# Substitutions in a minibinder against mouse NFAT activation molecule 1

The target is the Ig-like V-type domain of mouse NFAT activation molecule 1.

Target sequence: LPIMVSLANTDVFFSCRIEDFTRLQRDLPVKLFHTDIHGRRRWEKQINCQHRPGMENHTRDCMVKLSQANTSATGIYYFIVEGEETYQSDGVVILVR

Starting binder sequence: GLRIQVSLADLALNFYDGPAPSPEQRRRVAEAERDWDLEAVFVQPAEGMPGKLLWTYLFRRRR

Modelled complex:
Amino acid sequence: LPIMVSLANTDVFFSCRIEDFTRLQRDLPVKLFHTDIHGRRRWEKQINCQHRPGMENHTRDCMVKLSQANTSATGIYYFIVEGEETYQSDGVVILVR
Amino acid sequence: GLRIQVSLADLALNFYDGPAPSPEQRRRVAEAERDWDLEAVFVQPAEGMPGKLLWTYLFRRRR
């Protein structure tokens, strides 16, 4: 898993790119999931994404900002798109110290 | 199918500006692009500032 180490009380940014090869032009909601280091789900939220101009496929970019992250933000983050099938990103580890 | 690729951001720049980037915004982004790769740009309404947008530029360190 990719790992980012950040200092406490700093903003942490990461993003995802969603490429839809079905060409169905359907913007399913994108959710961000956060687990602790033990894999227990901490929270989830829907995030806003924007279409990427000029791309042939239906590509969206989504940004996450963890404002002034403290140690409770440490854990694993996943992007999930739920439709008739569920699509999940690789996890990214954020370590706040 | 659908693919989700995650990217970490090494640098972020934010600007409050109109629908078209100002010369100052363009200059500062161009300066950052000399040393960093631009990964994504996000534009959203600026809370409490009618007619203004919040621009966010996310960069990665070049390898």

All structures and outcomes here are computed predictions, with nothing measured in a lab.

## Design 1

In the starting binder, our first reference, Val6 rests against target Phe79 and Val92, and binder Leu58 against target Phe13 and Met63. How would p.Val6Ile/p.Leu58Ile change engagement with the target?

It greatly weakens predicted engagement, and no reliable binding arrangement emerges. Both substitutions stay hydrophobic, so shape may matter at one or both sites.

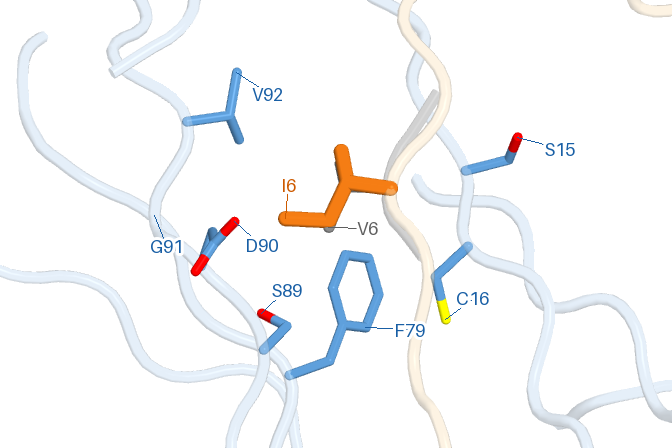
Binder p.Val6Ile, with the old side chain gray and the new one orange, among target residues in blue, including Cys16, Phe79 and Val92. These views use one predicted model apiece and draw its polar contacts as dashes; only those that persist from model to model count as bonds in the text.

## Design 2

Binder Ile4 sits among target Cys16, Ile18, Phe79, Val81, Tyr87, Gln88 and Ser89, while binder Val41 grazes target Gln50. What would you expect p.Ile4Leu/p.Val41Asn to do to binding, if anything?

Probably nothing: the prediction is about the same, and the reference stays. Binder Leu4 keeps all those neighbours except Val81, and binder Asn41 makes a backbone hydrogen bond to target Arg52. Losses elsewhere may offset this, since binder Leu2 leaves target Ile18 and binder Glu39 loses its bond to target Arg17.

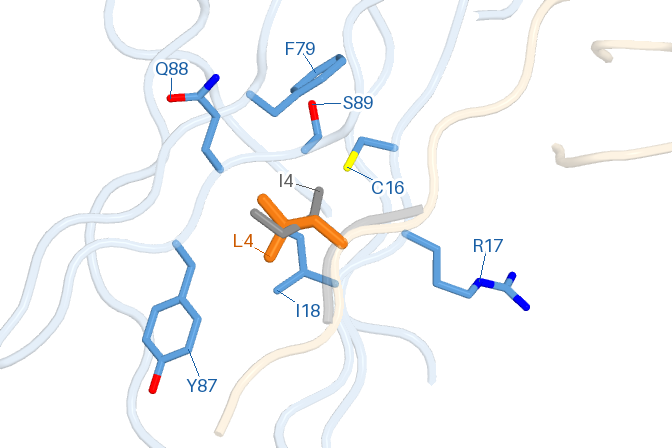
Binder p.Ile4Leu among target Cys16, Ile18, Phe79 and Tyr87.

## Design 3

Binder Ala40 brushes target Asp61, and binder Leu58 lies against target Phe13 and Met63. What's the likely effect of p.Ala40Val/p.Leu58Ala?

A loss in predicted binding, with the binder's placement uncertain. Alanine may leave a hydrophobic patch uncovered, though the bulkier valine could also contribute.

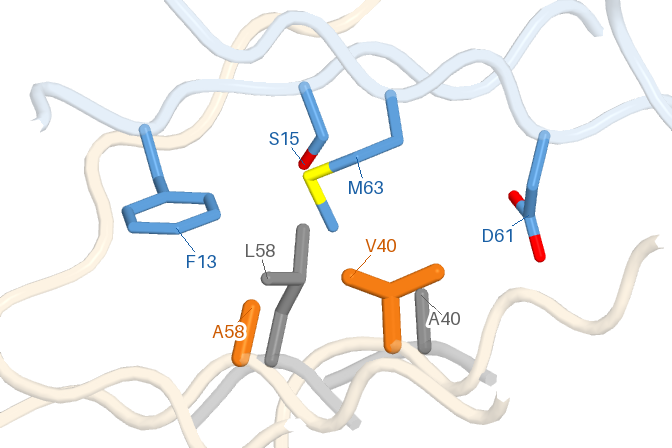
Binder p.Ala40Val/p.Leu58Ala with target Phe13, Ser15, Asp61 and Met63.

## Design 4

Binder Gly1, at the chain's tip, and Val43, in the third strand, make backbone hydrogen bonds to target Phe21 and Gln50, respectively. How would p.Gly1Met/p.Val43His change engagement?

It strengthens predicted engagement, and this design becomes the reference. Both bonds persist, binder Leu8 gains contact with target Pro2, and binder Ile4 loses target Phe79. These shifts do not explain the gain, and neither substitution can be credited alone.

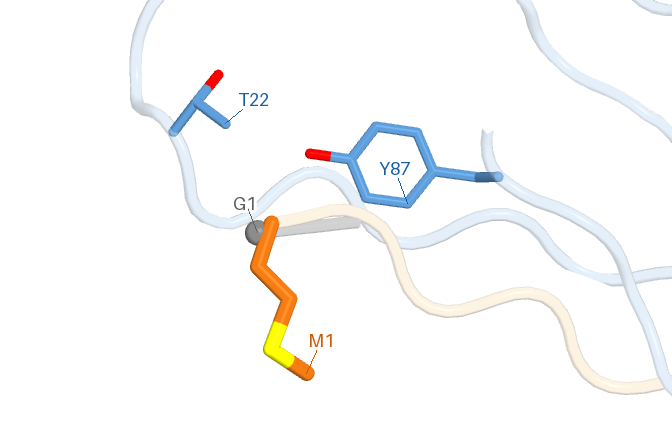
Binder p.Gly1Met near target Thr22 and Tyr87.

## Design 5

Binder Phe42, in the third strand, lies across target Gln50, Asp61, Cys62 and Met63. What do you expect p.Phe42Arg to do to binding strength?

It is predicted to weaken it greatly, leaving no dependable pose. Although arginine could in principle pair with target Asp61, this surface appears to prefer a flat, nonpolar ring to a flexible, charged chain.

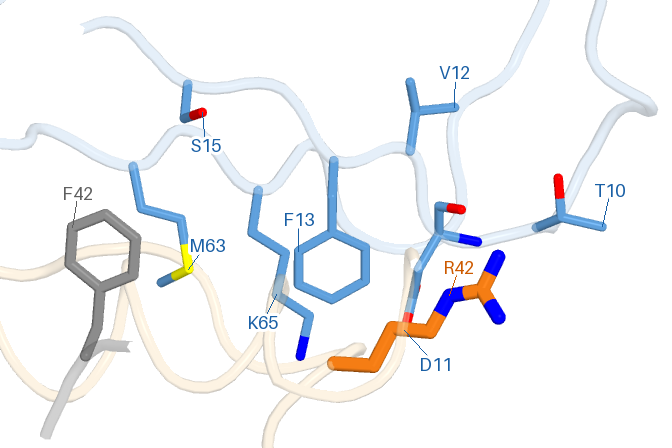
Binder p.Phe42Arg overlaid on the reference pose, with target Phe13, Met63 and Lys65.

## Design 6

Binder Ala12, in the second strand, touches target Phe13. What's the likely effect of p.Ala12Leu?

A large loss in predicted binding. The binder cannot be placed reliably, perhaps because the space beside the target's ring fits a methyl group but not leucine.

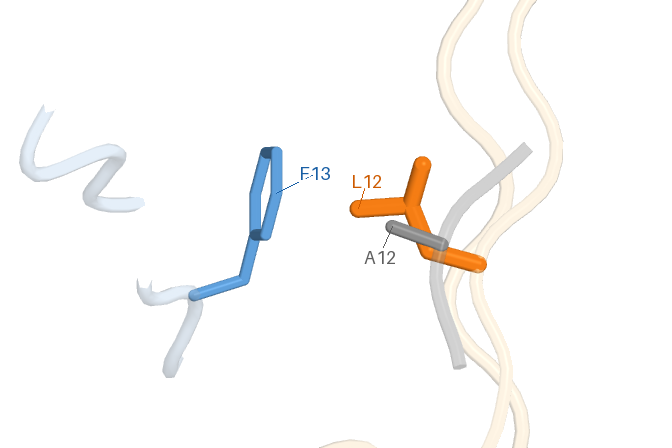
Binder p.Ala12Leu beside target Phe13.

## Design 7

Binder Ser7, in the first strand, pairs backbone to backbone with target Ser15. How would p.Ser7Phe change engagement?

It leaves predicted engagement about unchanged and is not kept. The hydrogen bond survives, and the new ring leans on target Ser15. This position seems to contribute mainly through its backbone.

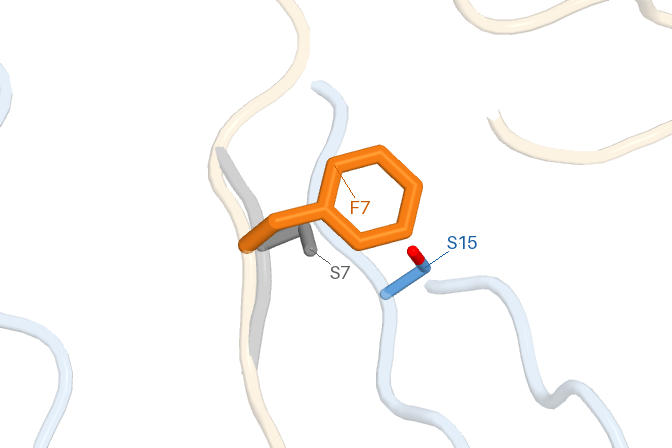
Binder p.Ser7Phe beside target Ser15.

## Design 8

Binder Phe42 covers target Gln50 and Asp61 through Met63, while the backbone of binder His43 bonds to that same glutamine. What would you expect of p.Phe42Arg/p.His43Asn?

Much weaker binding is predicted, with no trustworthy pose. The arginine alone does similar damage in design 5, so it probably suffices here, and asparagine brings no rescue.

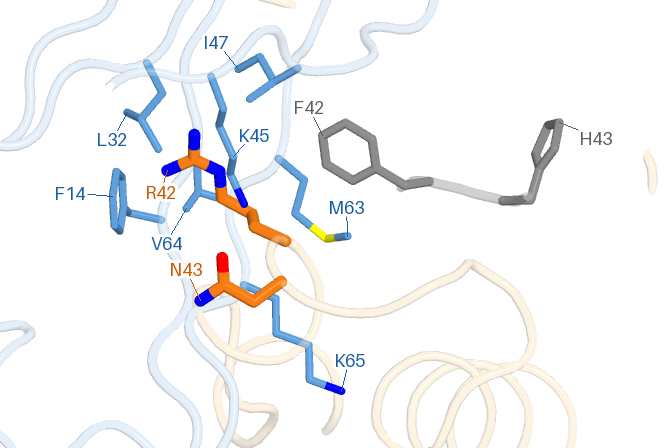
Binder p.Phe42Arg/p.His43Asn overlaid on the reference pose, with target Phe14, Ile47 and Met63.

## Design 9

Binder Ile4 contacts target Cys16, Ile18 and Tyr87 through Ser89, and binder Phe42 covers the patch around target Cys62. What's the likely effect of p.Ile4Val/p.Phe42Leu?

A large drop in predicted binding, and the complex becomes uncertain. Both side chains shrink but stay nonpolar, suggesting that at least one site needs filling more fully.

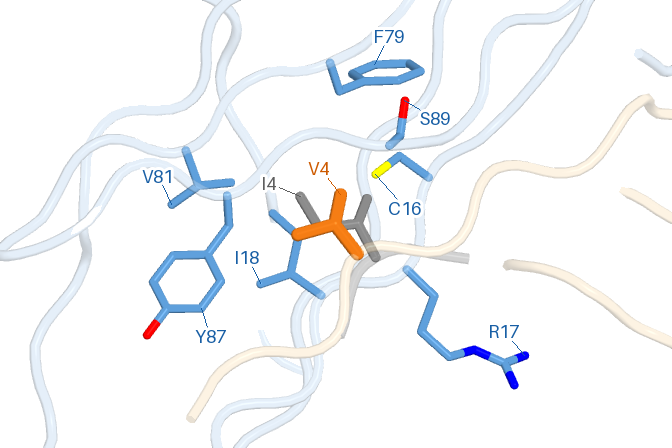
Binder p.Ile4Val among target Cys16, Ile18, Tyr87 and Ser89.

## Design 10

Binder His43 bonds through its backbone to target Gln50, while binder Met49, in a loop, has no lasting target contact. How would p.His43Val/p.Met49Ala change engagement?

It weakens predicted engagement. The bond remains and binder Ile4 regains target Phe79, so the contacts offer little explanation. Together with design 4, this hints that histidine helps, but neither design isolates it.

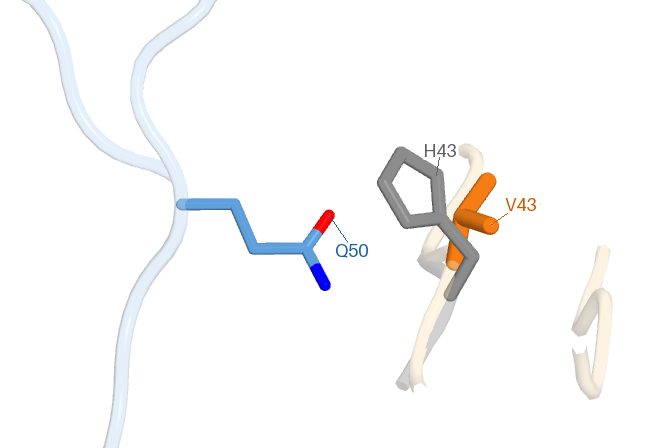
Binder p.His43Val beside target Gln50.

## Design 11

Binder Arg3 forms a salt bridge and a backbone hydrogen bond with target Glu19, and touches target Phe21. Binder Phe42 occupies the patch around target Cys62. What do you expect p.Arg3Glu/p.Phe42Asn to do to binding?

It is predicted to weaken it sharply, and no clear pose emerges. Glutamate may repel target Glu19, while asparagine gives up the ring's packing; their shares cannot be separated.

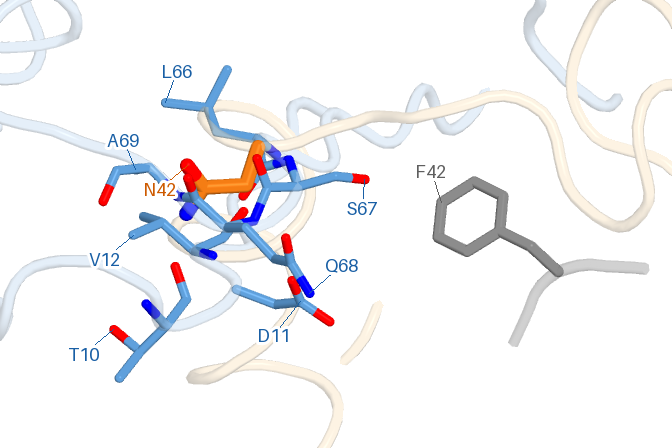
Binder p.Phe42Asn overlaid on the reference pose, with target Val12, Leu66 and Gln68.

## Design 12

Binder Leu2 nestles against target Ile18, Asp20, Val81 and Tyr87, and binder Ser7 pairs with target Ser15. What's the likely effect of p.Leu2Pro/p.Ser7Gly?

A loss in modelled binding. Proline touches only target Tyr87. Glycine keeps its pairing, but binder Met1 and Ala9 lose their backbone bonds to target Phe21 and Phe13. Both new residues are poor strand formers, so either may loosen the first strand.

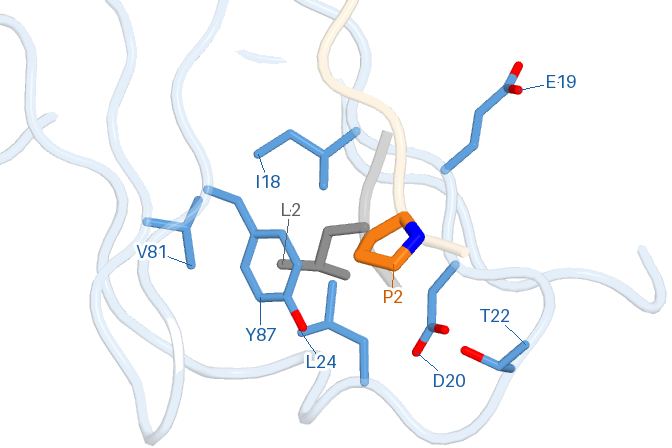
Binder p.Leu2Pro near target Ile18, Asp20, Val81 and Tyr87.

## Design 13

Binder Ala9, in the loop after the first strand, both touches target Phe13 and hydrogen-bonds to its backbone. How would p.Ala9Gly change engagement?

It greatly weakens predicted engagement, leaving the binder's position unresolved. Removing the methyl group probably costs packing and makes the loop more flexible.

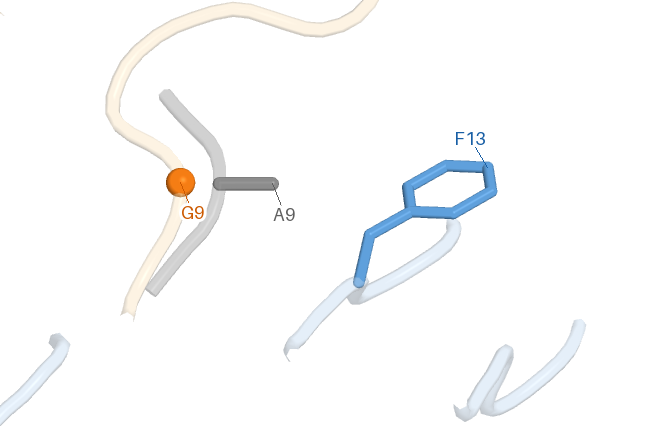
Binder p.Ala9Gly beside target Phe13.

## Design 14

Binder Leu2 meets target Ile18, Asp20, Val81 and Tyr87, while binder Trp36, in the third strand, makes no consistent target contact. What would you expect p.Leu2Ile/p.Trp36Tyr to do to binding?

It is predicted to strengthen it, and both substitutions join the reference. Isoleucine keeps only target Asp20 and Tyr87, tyrosine has no steady partner, and binder Ile4 regains target Phe79. Isoleucine's preference for strands might help, but the contacts do not settle the cause.

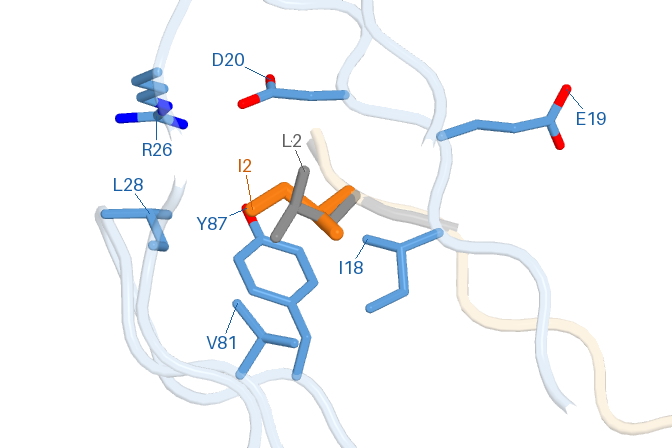
Binder p.Leu2Ile near target Ile18, Asp20, Val81 and Tyr87.

## Design 15

Binder Phe42 spans target Gln50 and Asp61 through Met63, and binder Thr56, in the fourth strand, touches target Phe13 and Met63. What's the likely effect of p.Phe42Met/p.Thr56Gln?

A large loss in predicted binding, without a reliable pose. Flexible side chains may fit poorly around target Met63, though neither substitution is tested alone.

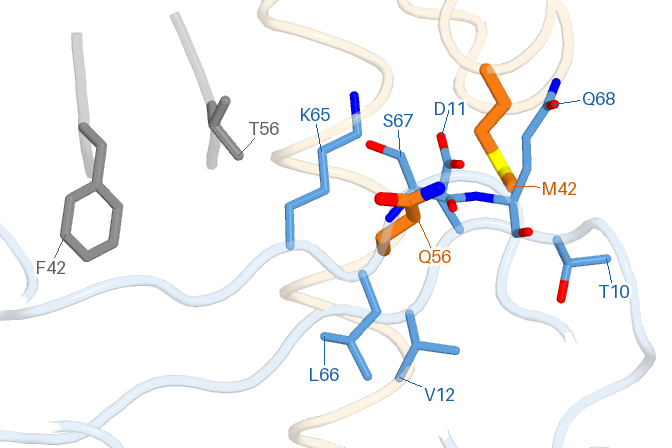
Binder p.Phe42Met/p.Thr56Gln overlaid on the reference pose, with target Val12, Lys65 and Leu66.

## Design 16

Binder Ile2 touches target Asp20 and Tyr87, and binder Leu58 rests on target Phe13 and Met63. How would p.Ile2Leu/p.Leu58Asp change engagement?

It greatly weakens predicted engagement. Binder Leu2 adds target Val81, but binder Asp58 merely grazes target Ser15. Binder Ala9 and Ala12 lose target Phe13, which binder Asn14 now touches, and binder Tyr16 and Val41 gain hydrogen bonds to target Lys65 and Arg52. Earlier references tolerate Leu2, so a charge on the hydrophobic patch is the likelier cause.

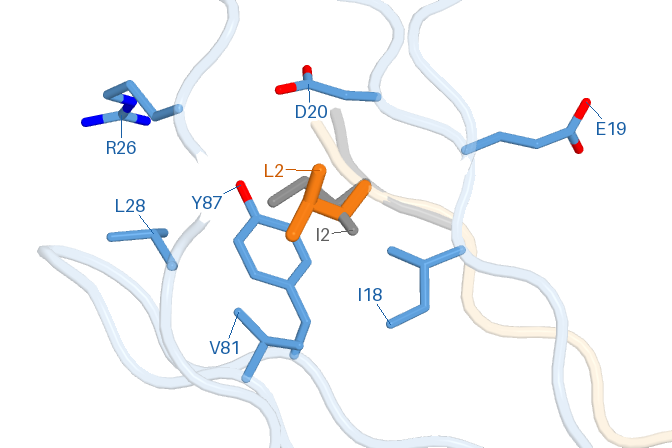
Binder p.Ile2Leu near target Asp20, Val81 and Tyr87.

## Design 17

Binder Val41 only skims target Gln50. What would you expect p.Val41Gln to do to binding, if anything?

It is predicted to weaken it. Glutamine makes the same faint contact, and binder Ile2 gains target Thr22, neither of which explains the loss. Valine may support the binder's third strand better.

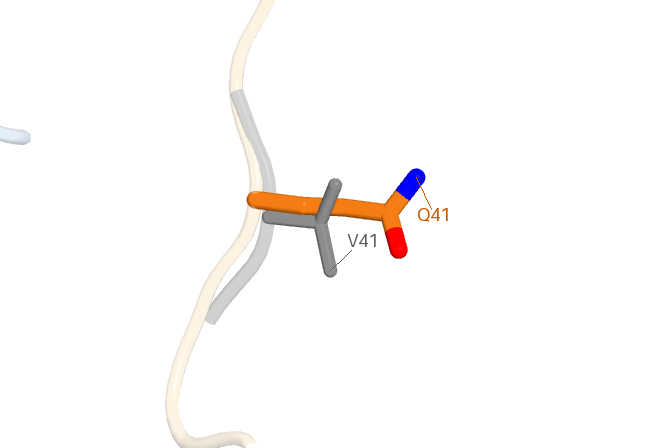
Binder p.Val41Gln, with no target residue close enough to draw.

## Design 18

Binder Ser7 pairs with target Ser15, and binder Leu8 lies against target Pro2, Met4 and Val92. What's the likely effect of p.Ser7Gly/p.Leu8Ile?

A large loss in computed binding. The contacts do not show why: all persist, and isoleucine adds target Ile3. Glycine's flexibility could be responsible, as perhaps in design 12, but so could isoleucine's branching.

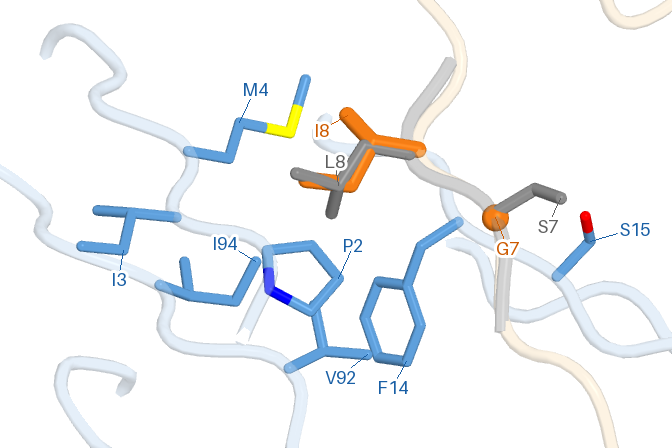
Binder p.Ser7Gly/p.Leu8Ile with target Pro2, Ile3, Met4, Ser15 and Val92.

## Design 19

Binder Ile4 is surrounded by target Cys16, Ile18, Phe79, Val81 and Tyr87 through Ser89. How would p.Ile4Leu change engagement?

It strengthens predicted engagement and is kept. Leucine retains target Cys16, Ile18, Tyr87 and Ser89, while binder Val6 gains target Cys16, suggesting a better joint fit. In design 2, the accompanying substitution or the different background may mask this benefit.

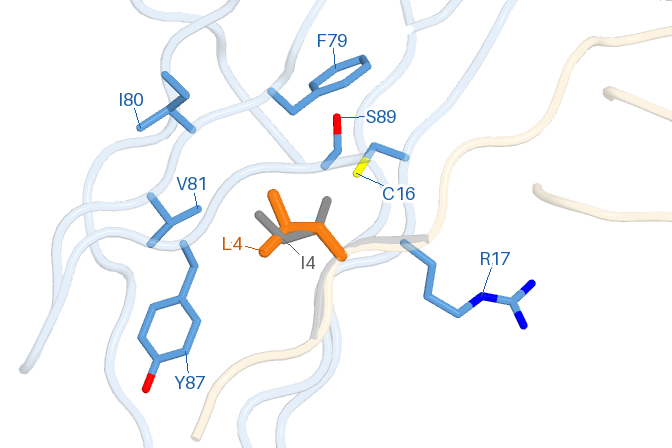
Binder p.Ile4Leu among target Cys16, Phe79, Tyr87 and Ser89.

## What this target wants from a binder

Design 19 is the best overall, with a confidently modelled interface and far better predicted binding than the start. It carries p.Gly1Met/p.Leu2Ile/p.Ile4Leu/p.Trp36Tyr/p.Val43His.

Final binder sequence: MIRLQVSLADLALNFYDGPAPSPEQRRRVAEAERDYDLEAVFHQPAEGMPGKLLWTYLFRRRR

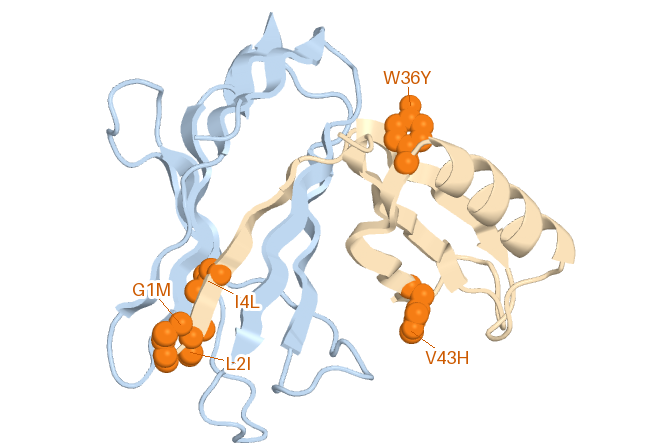
The final complex, with the target pale blue, the binder pale orange and side chains that differ from the start as orange spheres.

The predictions favor a binder whose positions 1, 3, 5, 7 and 9 pair with the target's backbone from Phe21 to Phe13, with binder Arg3 opposite target Glu19. Between them belong hydrophobic side chains of the right shape: Ile2, Leu4, Val6 and Leu8. Binder position 7 tolerates serine or phenylalanine.

Around target Phe13 and Met63, they favor alanine at binder positions 9 and 12, an aromatic ring at 42 and, on less direct evidence, Thr56 and Leu58. Valine fares better than glutamine at 41. Binder Met1, Ile2, Tyr36 and His43 are supported only as members of pairs.

The predictions argue against glycine or proline within the binder's first strand, glycine at 9, bulk at 12, replacing Phe42 and, more tentatively, negative charge at 3 or 58.